# Editing a nanobody against ribonuclease VapC

The binder covers a mostly helical surface of the bacterial ribonuclease VapC, where aromatic and aliphatic side chains lie among charged ones and acidic loops border the helices.

Target sequence: MLVLADTTVLIDYLRNAPSAERLERLLVRGDVVCTTAINIEEIVRGLRSAERGVATRLVAGLVIVPLGAREGWQAGAWRSHFGARGTTLSQAHCLIAAAALSADALLATGNPKDFPMTEIVVEHWPVGR

Starting nanobody: EVQLQASGGGFVQPGGSLRLSCAASGSLSDIFAVGWFRQAPGKEREFVSAIFTGPTGRSYYADSVKGRFTISRDNSKNTVYLQMNSLRAEDTATYYCAPAVYIAGRFIAQYWGQGTQVTVSS

Predicted starting complex, target first:
């Protein structure tokens, strides 16, 4: 099973918060966990100095799904589609969703409302406290 | 935009087989999916099959062709193929391949090129 871990899930792991155990079980079990360059940027932007070592090791264990032209086409189409129906989605969320679709991955996120497209499997992982 | 050209159509008897080709002018990695569509005389264009260009190569089929048609791709040749087996008279149509995106459970063609004629008749 391939799981794409959104930023909220990865931050929980770094801070040993509620979803950390769930992600740890996947990593120990040898299930493939992936993410995108967007998610890495979001982690690094808020990274505490004490977290640098753990974050480096976490990212080294993840498969990175590339964001190329095809993900751009799909993400743009979703953003346009939802925008025409009165729902503004962020560029980042549409690109993350396109990566999940391209990789046939389950998207694990603390914020499932950010991913309303039904073409992907979105699983709510409660995060933070 | 990547241009897609369908070829390989022809005349075939019922129960026969044909293989259609969809050659890209650029890299298949520059589009999200390749979709096959067809239009019979007097009918609207309808979805046949699609394949994602991403690493999984996930494929989709219209109910009318499942089990008879197989879509595949060869990235080294920038080409998508539609293998059509057990052909029936109702498969007679002009076949088009197009770059597509996947929204609300359907493939939306981005633009159309010339098609290739498939005629199934005894």
């Amino acid at each position: 099973m391939l799981v794409l871990a959104d930023t909220t899930v990865l931050i929980d792991y770094l801070r040993n918060a509620p979803s950390a155990e769930r992600l740890e079980r996947l990593l120990v079990r040898g299930d493939v966990v992936c993410t995108t360059a967007i998610n890495i940027e979001e982690i690094v932007r808020g990274l505490r100095s004490a977290e640098r070592g753990v974050a480096t090791r976490l990212v080294a264990g993840l498969v990175i799904v590339p964001l190329g032209a095809r993900e751009g086409w799909q993400a743009g189409a979703w953003r346009s589609h939802f925008g025409a129906r009165g729902t503004t989605l962020s560029q980042a969320h549409c690109l993350i969703a396109a990566a999940a679709l391209s990789a046939d991955a389950l998207l694990a996120t603390g914020n499932p409302k950010d991913f309303p497209m039904t073409e992907i499997v979105v699983e709510h992982w409660p995060v933070g406290r | 935009e990547v241009q897609l050209q369908a070829s390989g159509g022809g005349f075939v008897q019922p129960g026969g087989s044909l293989r259609l080709s969809c050659a890209a002018s650029g890299s298949l990695s520059d589009i999200f999916a390749v979709g096959w569509f067809r239009q019979a005389p007097g009918k609207e264009r309808e979805f046949v099959s699609a394949i994602f260009t991403g690493p999984t190569g996930r494929s989709y089929y219209a109910d009318s062709v499942k089990g008879r048609f197989t879509i595949s791709r060869d990235n080294s040749k920038n080409t998508v193929y539609l293998q059509m087996n057990s052909l029936r008279a109702e498969d007679t149509a002009t076949y088009y391949c197009a770059p597509a995106v996947y929204i609300a459970g359907r493939f939306i063609a981005q633009y159309w090129g010339q098609g290739t004629q498939v005629t199934v008749s005894s």

All structures and binding outcomes here are computed, not measured. Residues are numbered sequentially along each chain, without an antibody numbering scheme. Edited residues belong to the binder's loops, CDR1 to CDR3, and their contact partners belong to the target. Each design is built on and compared with the reference, the best design so far, initially the starting nanobody.

## Design 1

The edits under evaluation are p.Phe32Tyr + p.Ile103Val, and the result is a much looser predicted binder than the reference. In CDR1, Phe32 packs against target Arg70, Gln74 and Leu101; in CDR3, Ile103 meets Ala77, Trp78 and His81. The added hydroxyl may be hard to accommodate, but no reliable pose emerges to separate the edits.

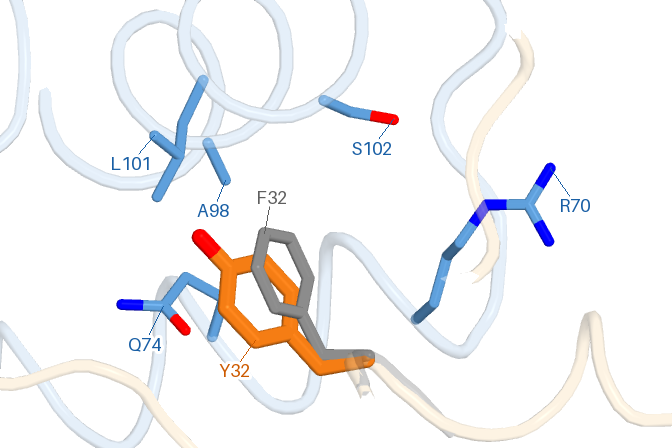
p.Phe32Tyr overlaid on the reference pose near Arg70, Gln74 and Leu101, with the old side chain gray, the new orange and target residues blue. These views use one predicted model apiece and draw its polar contacts as dashes; a bond that most other predictions lack is treated as absent in the text.

## Design 2

The p.Thr56Val + p.Tyr102Leu variant seems, by prediction, to bind less strongly than the reference. Thr56 in CDR2 rests against target Ala103 and Asp104, while Tyr102 in CDR3 touches Glu119 and hydrogen-bonds through its backbone to Gln74. Both edits remove hydroxyls beside acidic residues, a possible cost, though the new pose is uncertain.

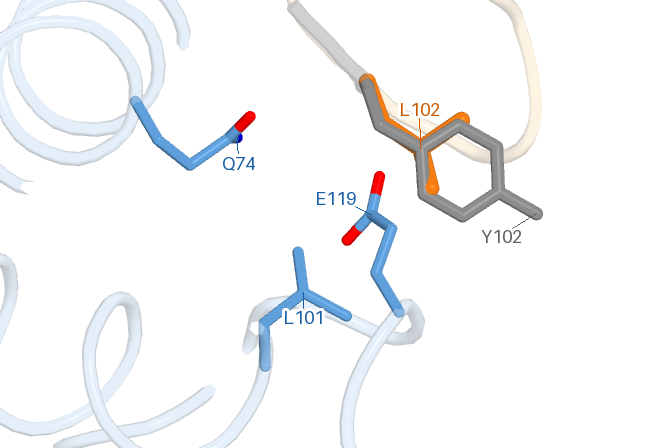
p.Tyr102Leu with target Gln74, Leu101 and Glu119.

## Design 3

Carrying p.Ile31Ser + p.Arg58Lys, the binder improves in predicted binding and becomes the reference. Ser31, like the isoleucine, only grazes target Arg70. Lys58 in CDR2 keeps the salt bridge to Asp104 and also packs against it. The flexible lysine may fit this acidic loop better, although neither edit is tested alone.

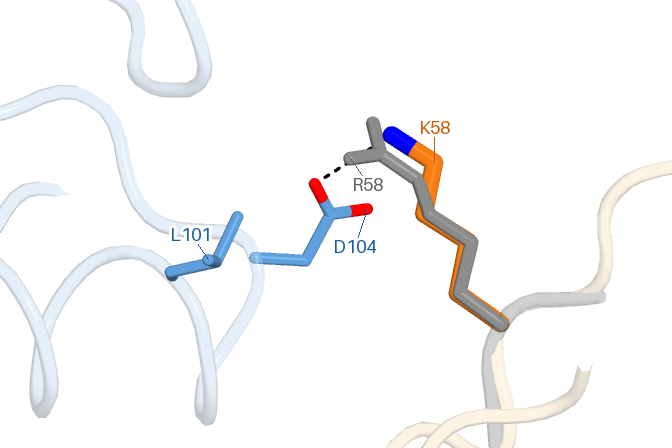
p.Arg58Lys with target Leu101 and Asp104.

## Design 4

Here p.Phe52Leu + p.Gly105Ser is evaluated, giving a looser predicted binder than the reference. Phe52 in CDR2 packs against target Leu101, which the smaller leucine scarcely reaches in this model. Ser105 in CDR3 retains glycine's backbone hydrogen bond to Glu119. Reduced packing may explain the decline in this particular combination.

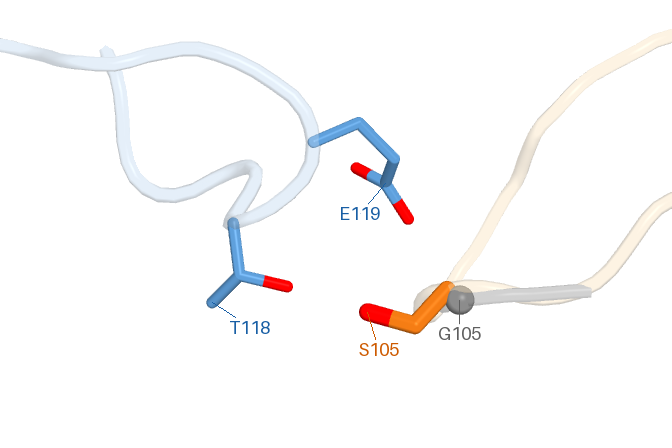
p.Gly105Ser with target Thr118 and Glu119.

## Design 5

The p.Phe32Leu + p.Phe52Leu + p.Val101Ala variant is predicted to bind far less strongly than the reference. Phe32 and Phe52 both cover target Leu101, and Val101 in CDR3 lies against Trp73, Gln74 and Ala77. Shrinking all three plausibly removes too much nonpolar surface, but the variant cannot be placed reliably.

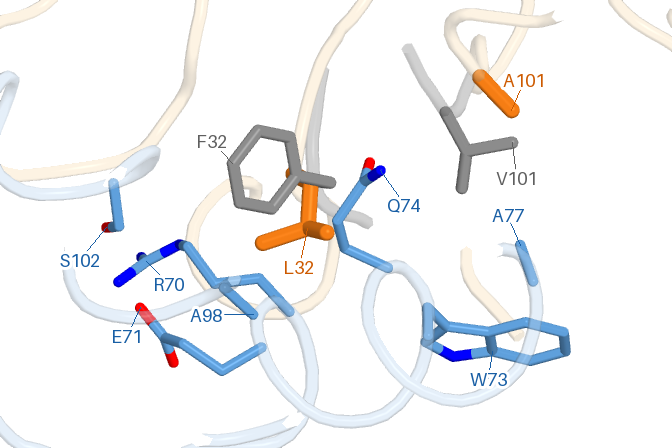
p.Phe32Leu and p.Val101Ala overlaid on the reference pose near target Arg70, Trp73, Gln74 and Ala77.

## Design 6

With p.Phe52Glu + p.Ile103Tyr, predicted binding is severely impaired relative to the reference. A carboxylate replaces the ring beside nonpolar target Leu101, and a bulky ring replaces the isoleucine against Ala77, Trp78 and His81. Charge burial or crowding could be responsible; no dependable pose distinguishes them.

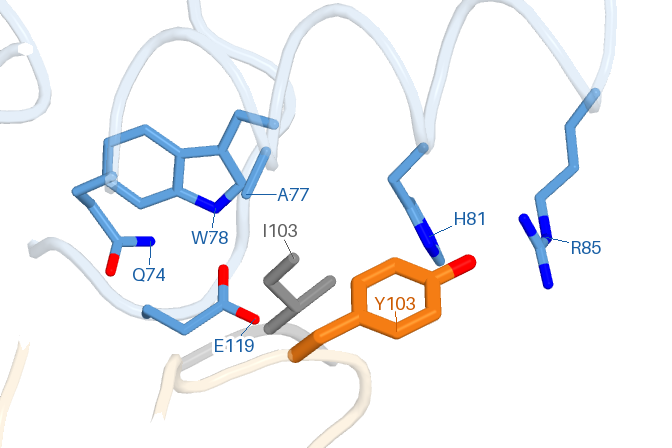
p.Ile103Tyr overlaid on the reference pose near target Ala77, Trp78 and His81.

## Design 7

Evaluating p.Thr53Ser + p.Val101Thr yields a much looser predicted binder than the reference, with no settled pose. Thr53 in CDR2 hydrogen-bonds to target Arg70; serine keeps its hydroxyl but lacks its methyl. Threonine resembles Val101 in shape but brings polarity against Trp73 and Ala77, which may be unfavorable.

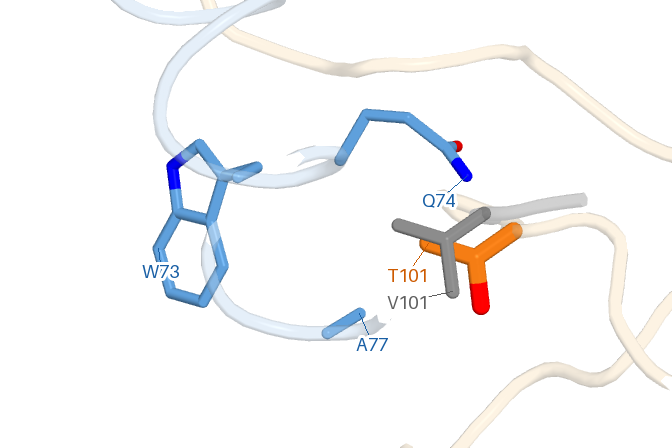
p.Val101Thr overlaid on the reference pose near target Trp73, Gln74 and Ala77.

## Design 8

It appears from modelling that p.Ser31Asp + p.Tyr102Arg binds far less strongly than the reference. Ser31 skirts target Arg70, and Tyr102 packs against Leu101 and Glu119. Both new charges look complementary to their neighbors, yet no convincing pose results. Perhaps arginine cannot replace the packing of the ring.

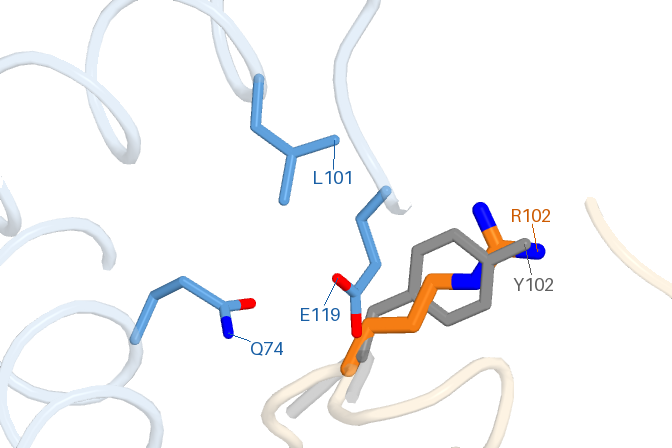
p.Tyr102Arg with target Gln74, Leu101 and Glu119.

## Design 9

Carrying p.Gly54Tyr + p.Tyr102Lys, the binder falls far below the reference in predicted binding. Gly54 in CDR2 lightly brushes target Arg70 and Ser102, and a ring there may crowd the interface or strain the loop. Lysine again removes the aromatic contact with Leu101. The pose is too uncertain to test either explanation.

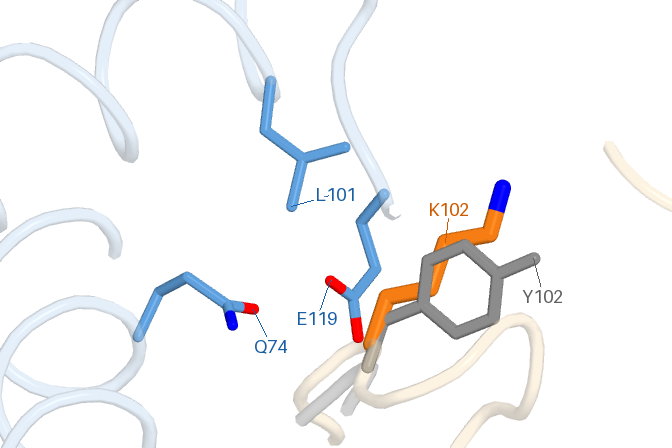
p.Tyr102Lys with target Gln74, Leu101 and Glu119.

## Design 10

The pair evaluated is p.Ile103Val + p.Gly105Ser, and it gives a tighter predicted binder, which becomes the reference. Val103 still packs against target Ala77, Trp78 and His81, and Ser105 keeps the backbone bond to Glu119. These unchanged contacts do not explain the gain, though replacing glycine might stiffen CDR3. Valine's acceptance here points suspicion toward p.Phe32Tyr in design 1.

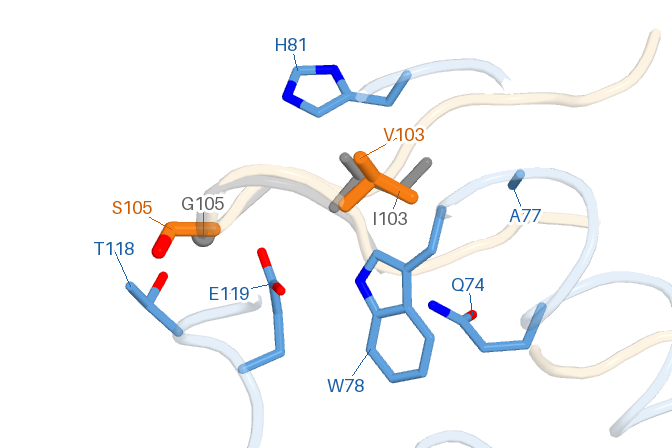
p.Ile103Val and p.Gly105Ser with target Ala77, Trp78, His81 and Glu119.

## Design 11

The p.Ser29Asp + p.Thr56Ser variant seems, in the model, to bind about as strongly as the reference, which stays in place. Ser29 in CDR1 hardly meets target Ala69 and Arg70, whereas aspartate packs and forms a salt bridge with Arg70. Ser56 retains its packing and adds hydrogen bonds to the Ser102 backbone, while binder Pro55 settles against Ser102 and Ala103. The cost of shedding water may offset these new contacts.

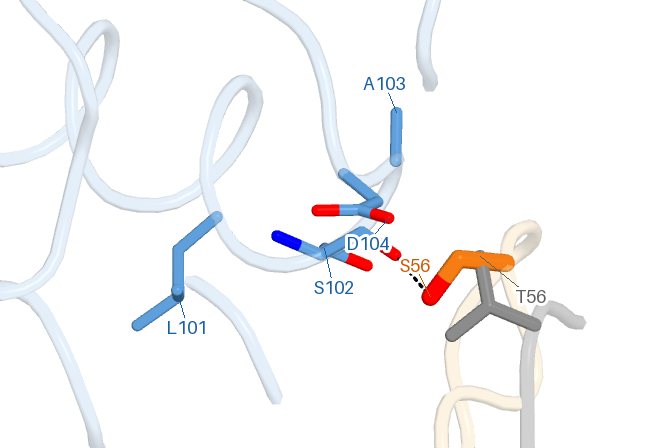
p.Thr56Ser with target Ser102, Ala103 and Asp104.

## Design 12

With p.Ala104Lys + p.Gln110Trp, both in CDR3, predicted binding is greatly impaired relative to the reference. Ala104 bonds through its backbone to target Glu119, and Gln110 leans on Trp73. Although the replacements suggest a charge pair and ring stacking, no trustworthy pose forms, possibly because of their bulk.

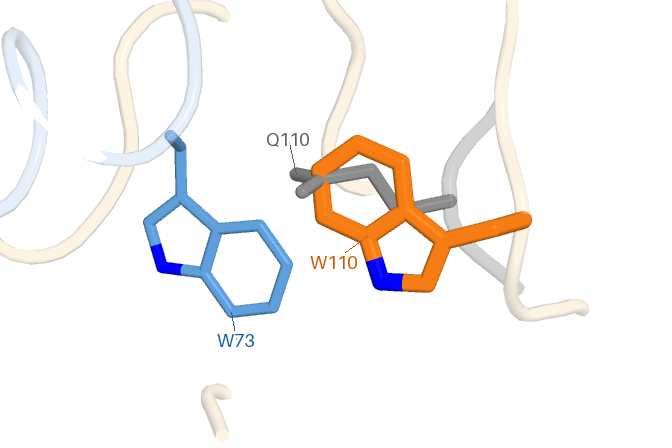
p.Gln110Trp overlaid on the reference pose beside target Trp73.

## Design 13

Under evaluation is p.Ser31Val + p.Phe32Asn + p.Tyr102Leu, a much looser predicted binder than the reference. Position 31 is marginal to target Arg70, but Phe32 spans Arg70, Gln74, Leu101 and Ser102, and Tyr102 also covers Leu101. Losing both rings probably undermines this shared packing, though the variant's placement is unresolved.

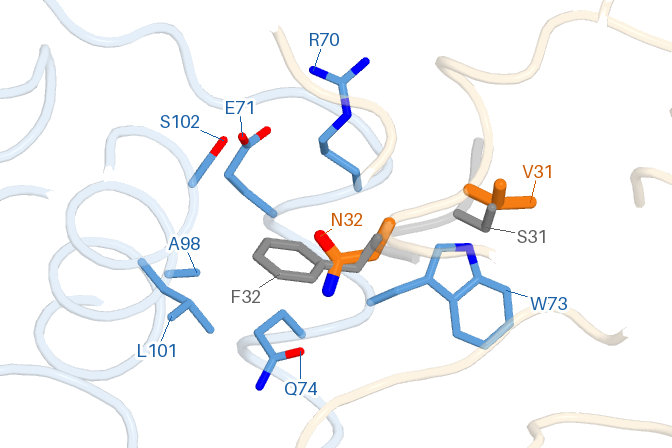
p.Phe32Asn and p.Ser31Val overlaid on the reference pose near target Arg70, Gln74 and Leu101.

## Design 14

The p.Phe32Leu + p.Ser105Leu variant is expected to bind far less strongly than the reference and has no clear pose. Leucine preserves the nonpolar character of Phe32 but not its flat face, while Leu105 adds bulk beside target Glu119. Every Phe32 replacement so far accompanies a large predicted loss, suggesting a close fit, though each has companion edits.

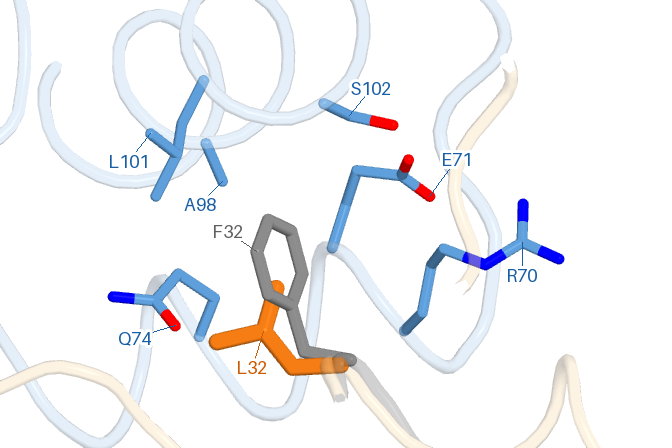
p.Phe32Leu overlaid on the reference pose near target Arg70, Gln74 and Leu101.

## Design 15

Carrying p.Phe52His + p.Tyr102Trp, the binder is sharply impaired in predicted binding against the reference. Trp102 keeps tyrosine's contacts and adds a backbone hydrogen bond to target Trp78, but His52 loses hold of Leu101. Binder Phe32 also leaves Arg70 and Gln74, and binder Asp30 loses its backbone bond to Trp73. The polar histidine or larger tryptophan may unseat CDR1.

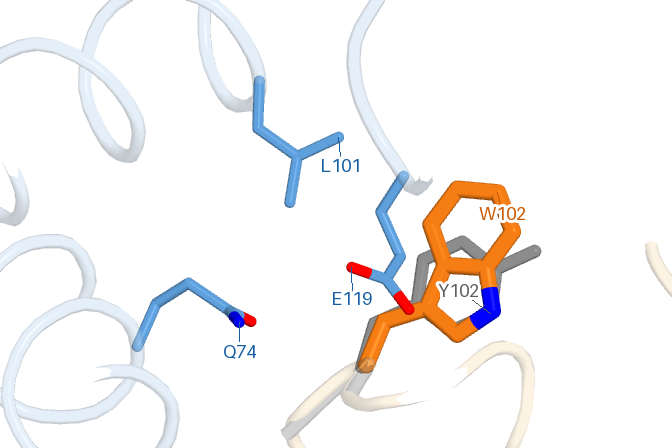
p.Tyr102Trp with target Gln74, Leu101 and Glu119.

## Design 16

It is p.Ser29Asp + p.Ser105Tyr that is evaluated, and the predicted binder is looser than the reference. Asp29 again forms a salt bridge with target Arg70. Tyr105 keeps the Glu119 bond, packs against Thr118 and hydrogen-bonds to its backbone. These gains do not explain the decline, but design 11 tolerates Asp29, making the large ring the likelier cause.

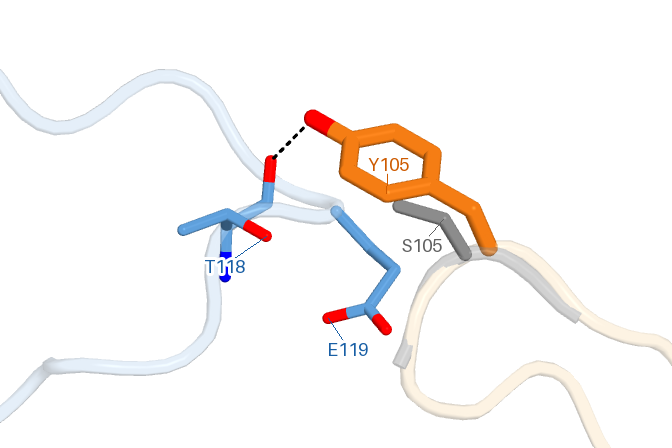
p.Ser105Tyr with target Thr118 and Glu119.

## Design 17

Modelling suggests that p.Thr56Trp + p.Gln110Trp binds far less strongly than the reference. Trp56 keeps target Ala103 and reaches Leu2, Val63 and Val65, but gives up Asp104. Trp110 meets Trp73 as glutamine does, while binder Asp30 loses its backbone bond to that residue. The extra bulk may shift the binder despite the added nonpolar contact.

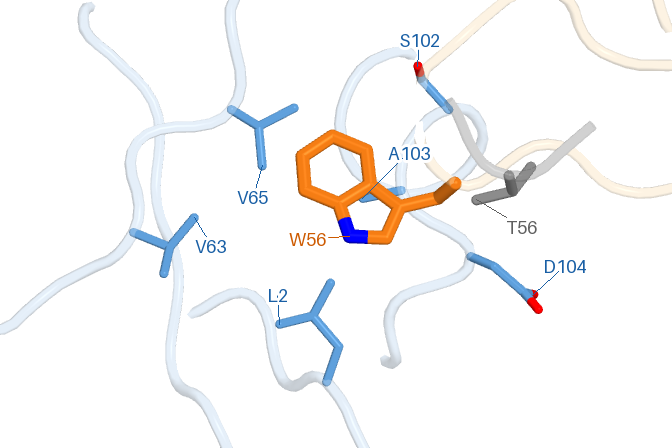
p.Thr56Trp with target Leu2, Val63, Val65, Ala103 and Asp104.

## Design 18

With p.Ser29Asp + p.Phe52Leu + p.Thr56Ser, predicted binding improves, and this design becomes the reference. Asp29 adds packing, a salt bridge and a backbone hydrogen bond to target Arg70. Ser56 bonds to the Ser102 backbone and binder Pro55 packs against Ser102, although binder Asp30 loses its Trp73 bond.

Only p.Phe52Leu distinguishes this design from design 11, so it supplies the gain in this setting. Leu52 packs against Leu101 here, unlike in design 4, perhaps because Ser56 lets CDR2 sit closer.

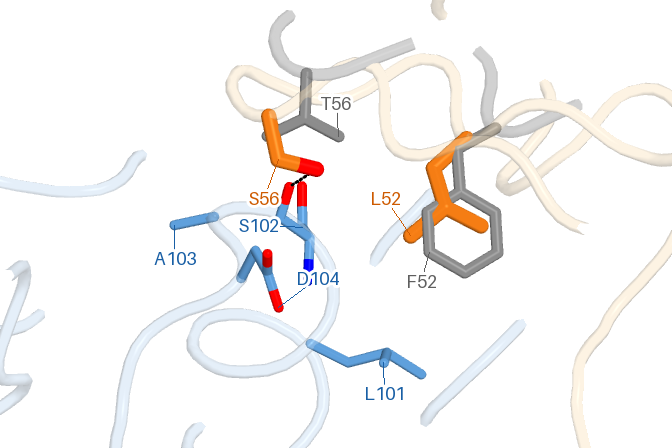
p.Thr56Ser and p.Phe52Leu with target Leu101, Ser102, Ala103 and Asp104.

## What the target favors

Design 18 is the best overall, with a confidently modelled interface and far stronger predicted binding than the start. It carries p.Ser29Asp + p.Ile31Ser + p.Phe52Leu + p.Thr56Ser + p.Arg58Lys + p.Ile103Val + p.Gly105Ser.

Final sequence: EVQLQASGGGFVQPGGSLRLSCAASGSLDDSFAVGWFRQAPGKEREFVSAILTGPSGKSYYADSVKGRFTISRDNSKNTVYLQMNSLRAEDTATYYCAPAVYVASRFIAQYWGQGTQVTVSS

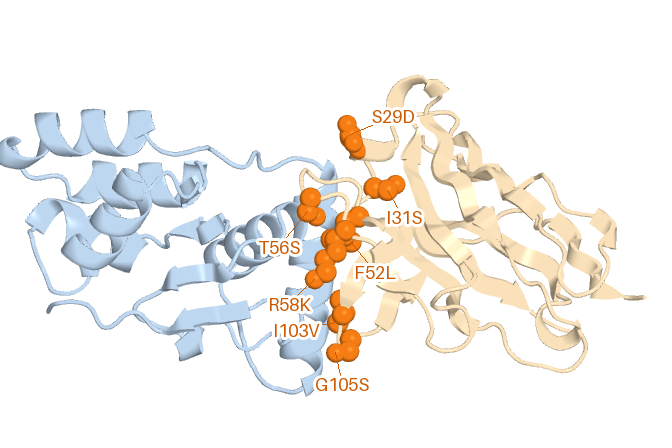
The final complex, with the target pale blue, the binder pale orange and side chains differing from the start as orange spheres.

The predictions favor a nonpolar center, with binder Phe32, Tyr102 and a hydrophobic residue at 52 around target Leu101, and compact valines at 101 and 103 along the helix bearing Trp73 and Trp78. At the edges, they favor binder Asp29 and Thr53 at target Arg70, a small Ser56 beside Ser102, and Lys58 opposite Asp104. Small binder residues at 104 and 105 suit the backbone bonds to Glu119.

Since edits come in groups, most individual preferences remain inferences. The predictions discourage replacing binder Phe32 or Tyr102, making positions 52 or 101 polar, and adding bulk at 54, 56, 103 to 105 or 110, even where it promises more contact.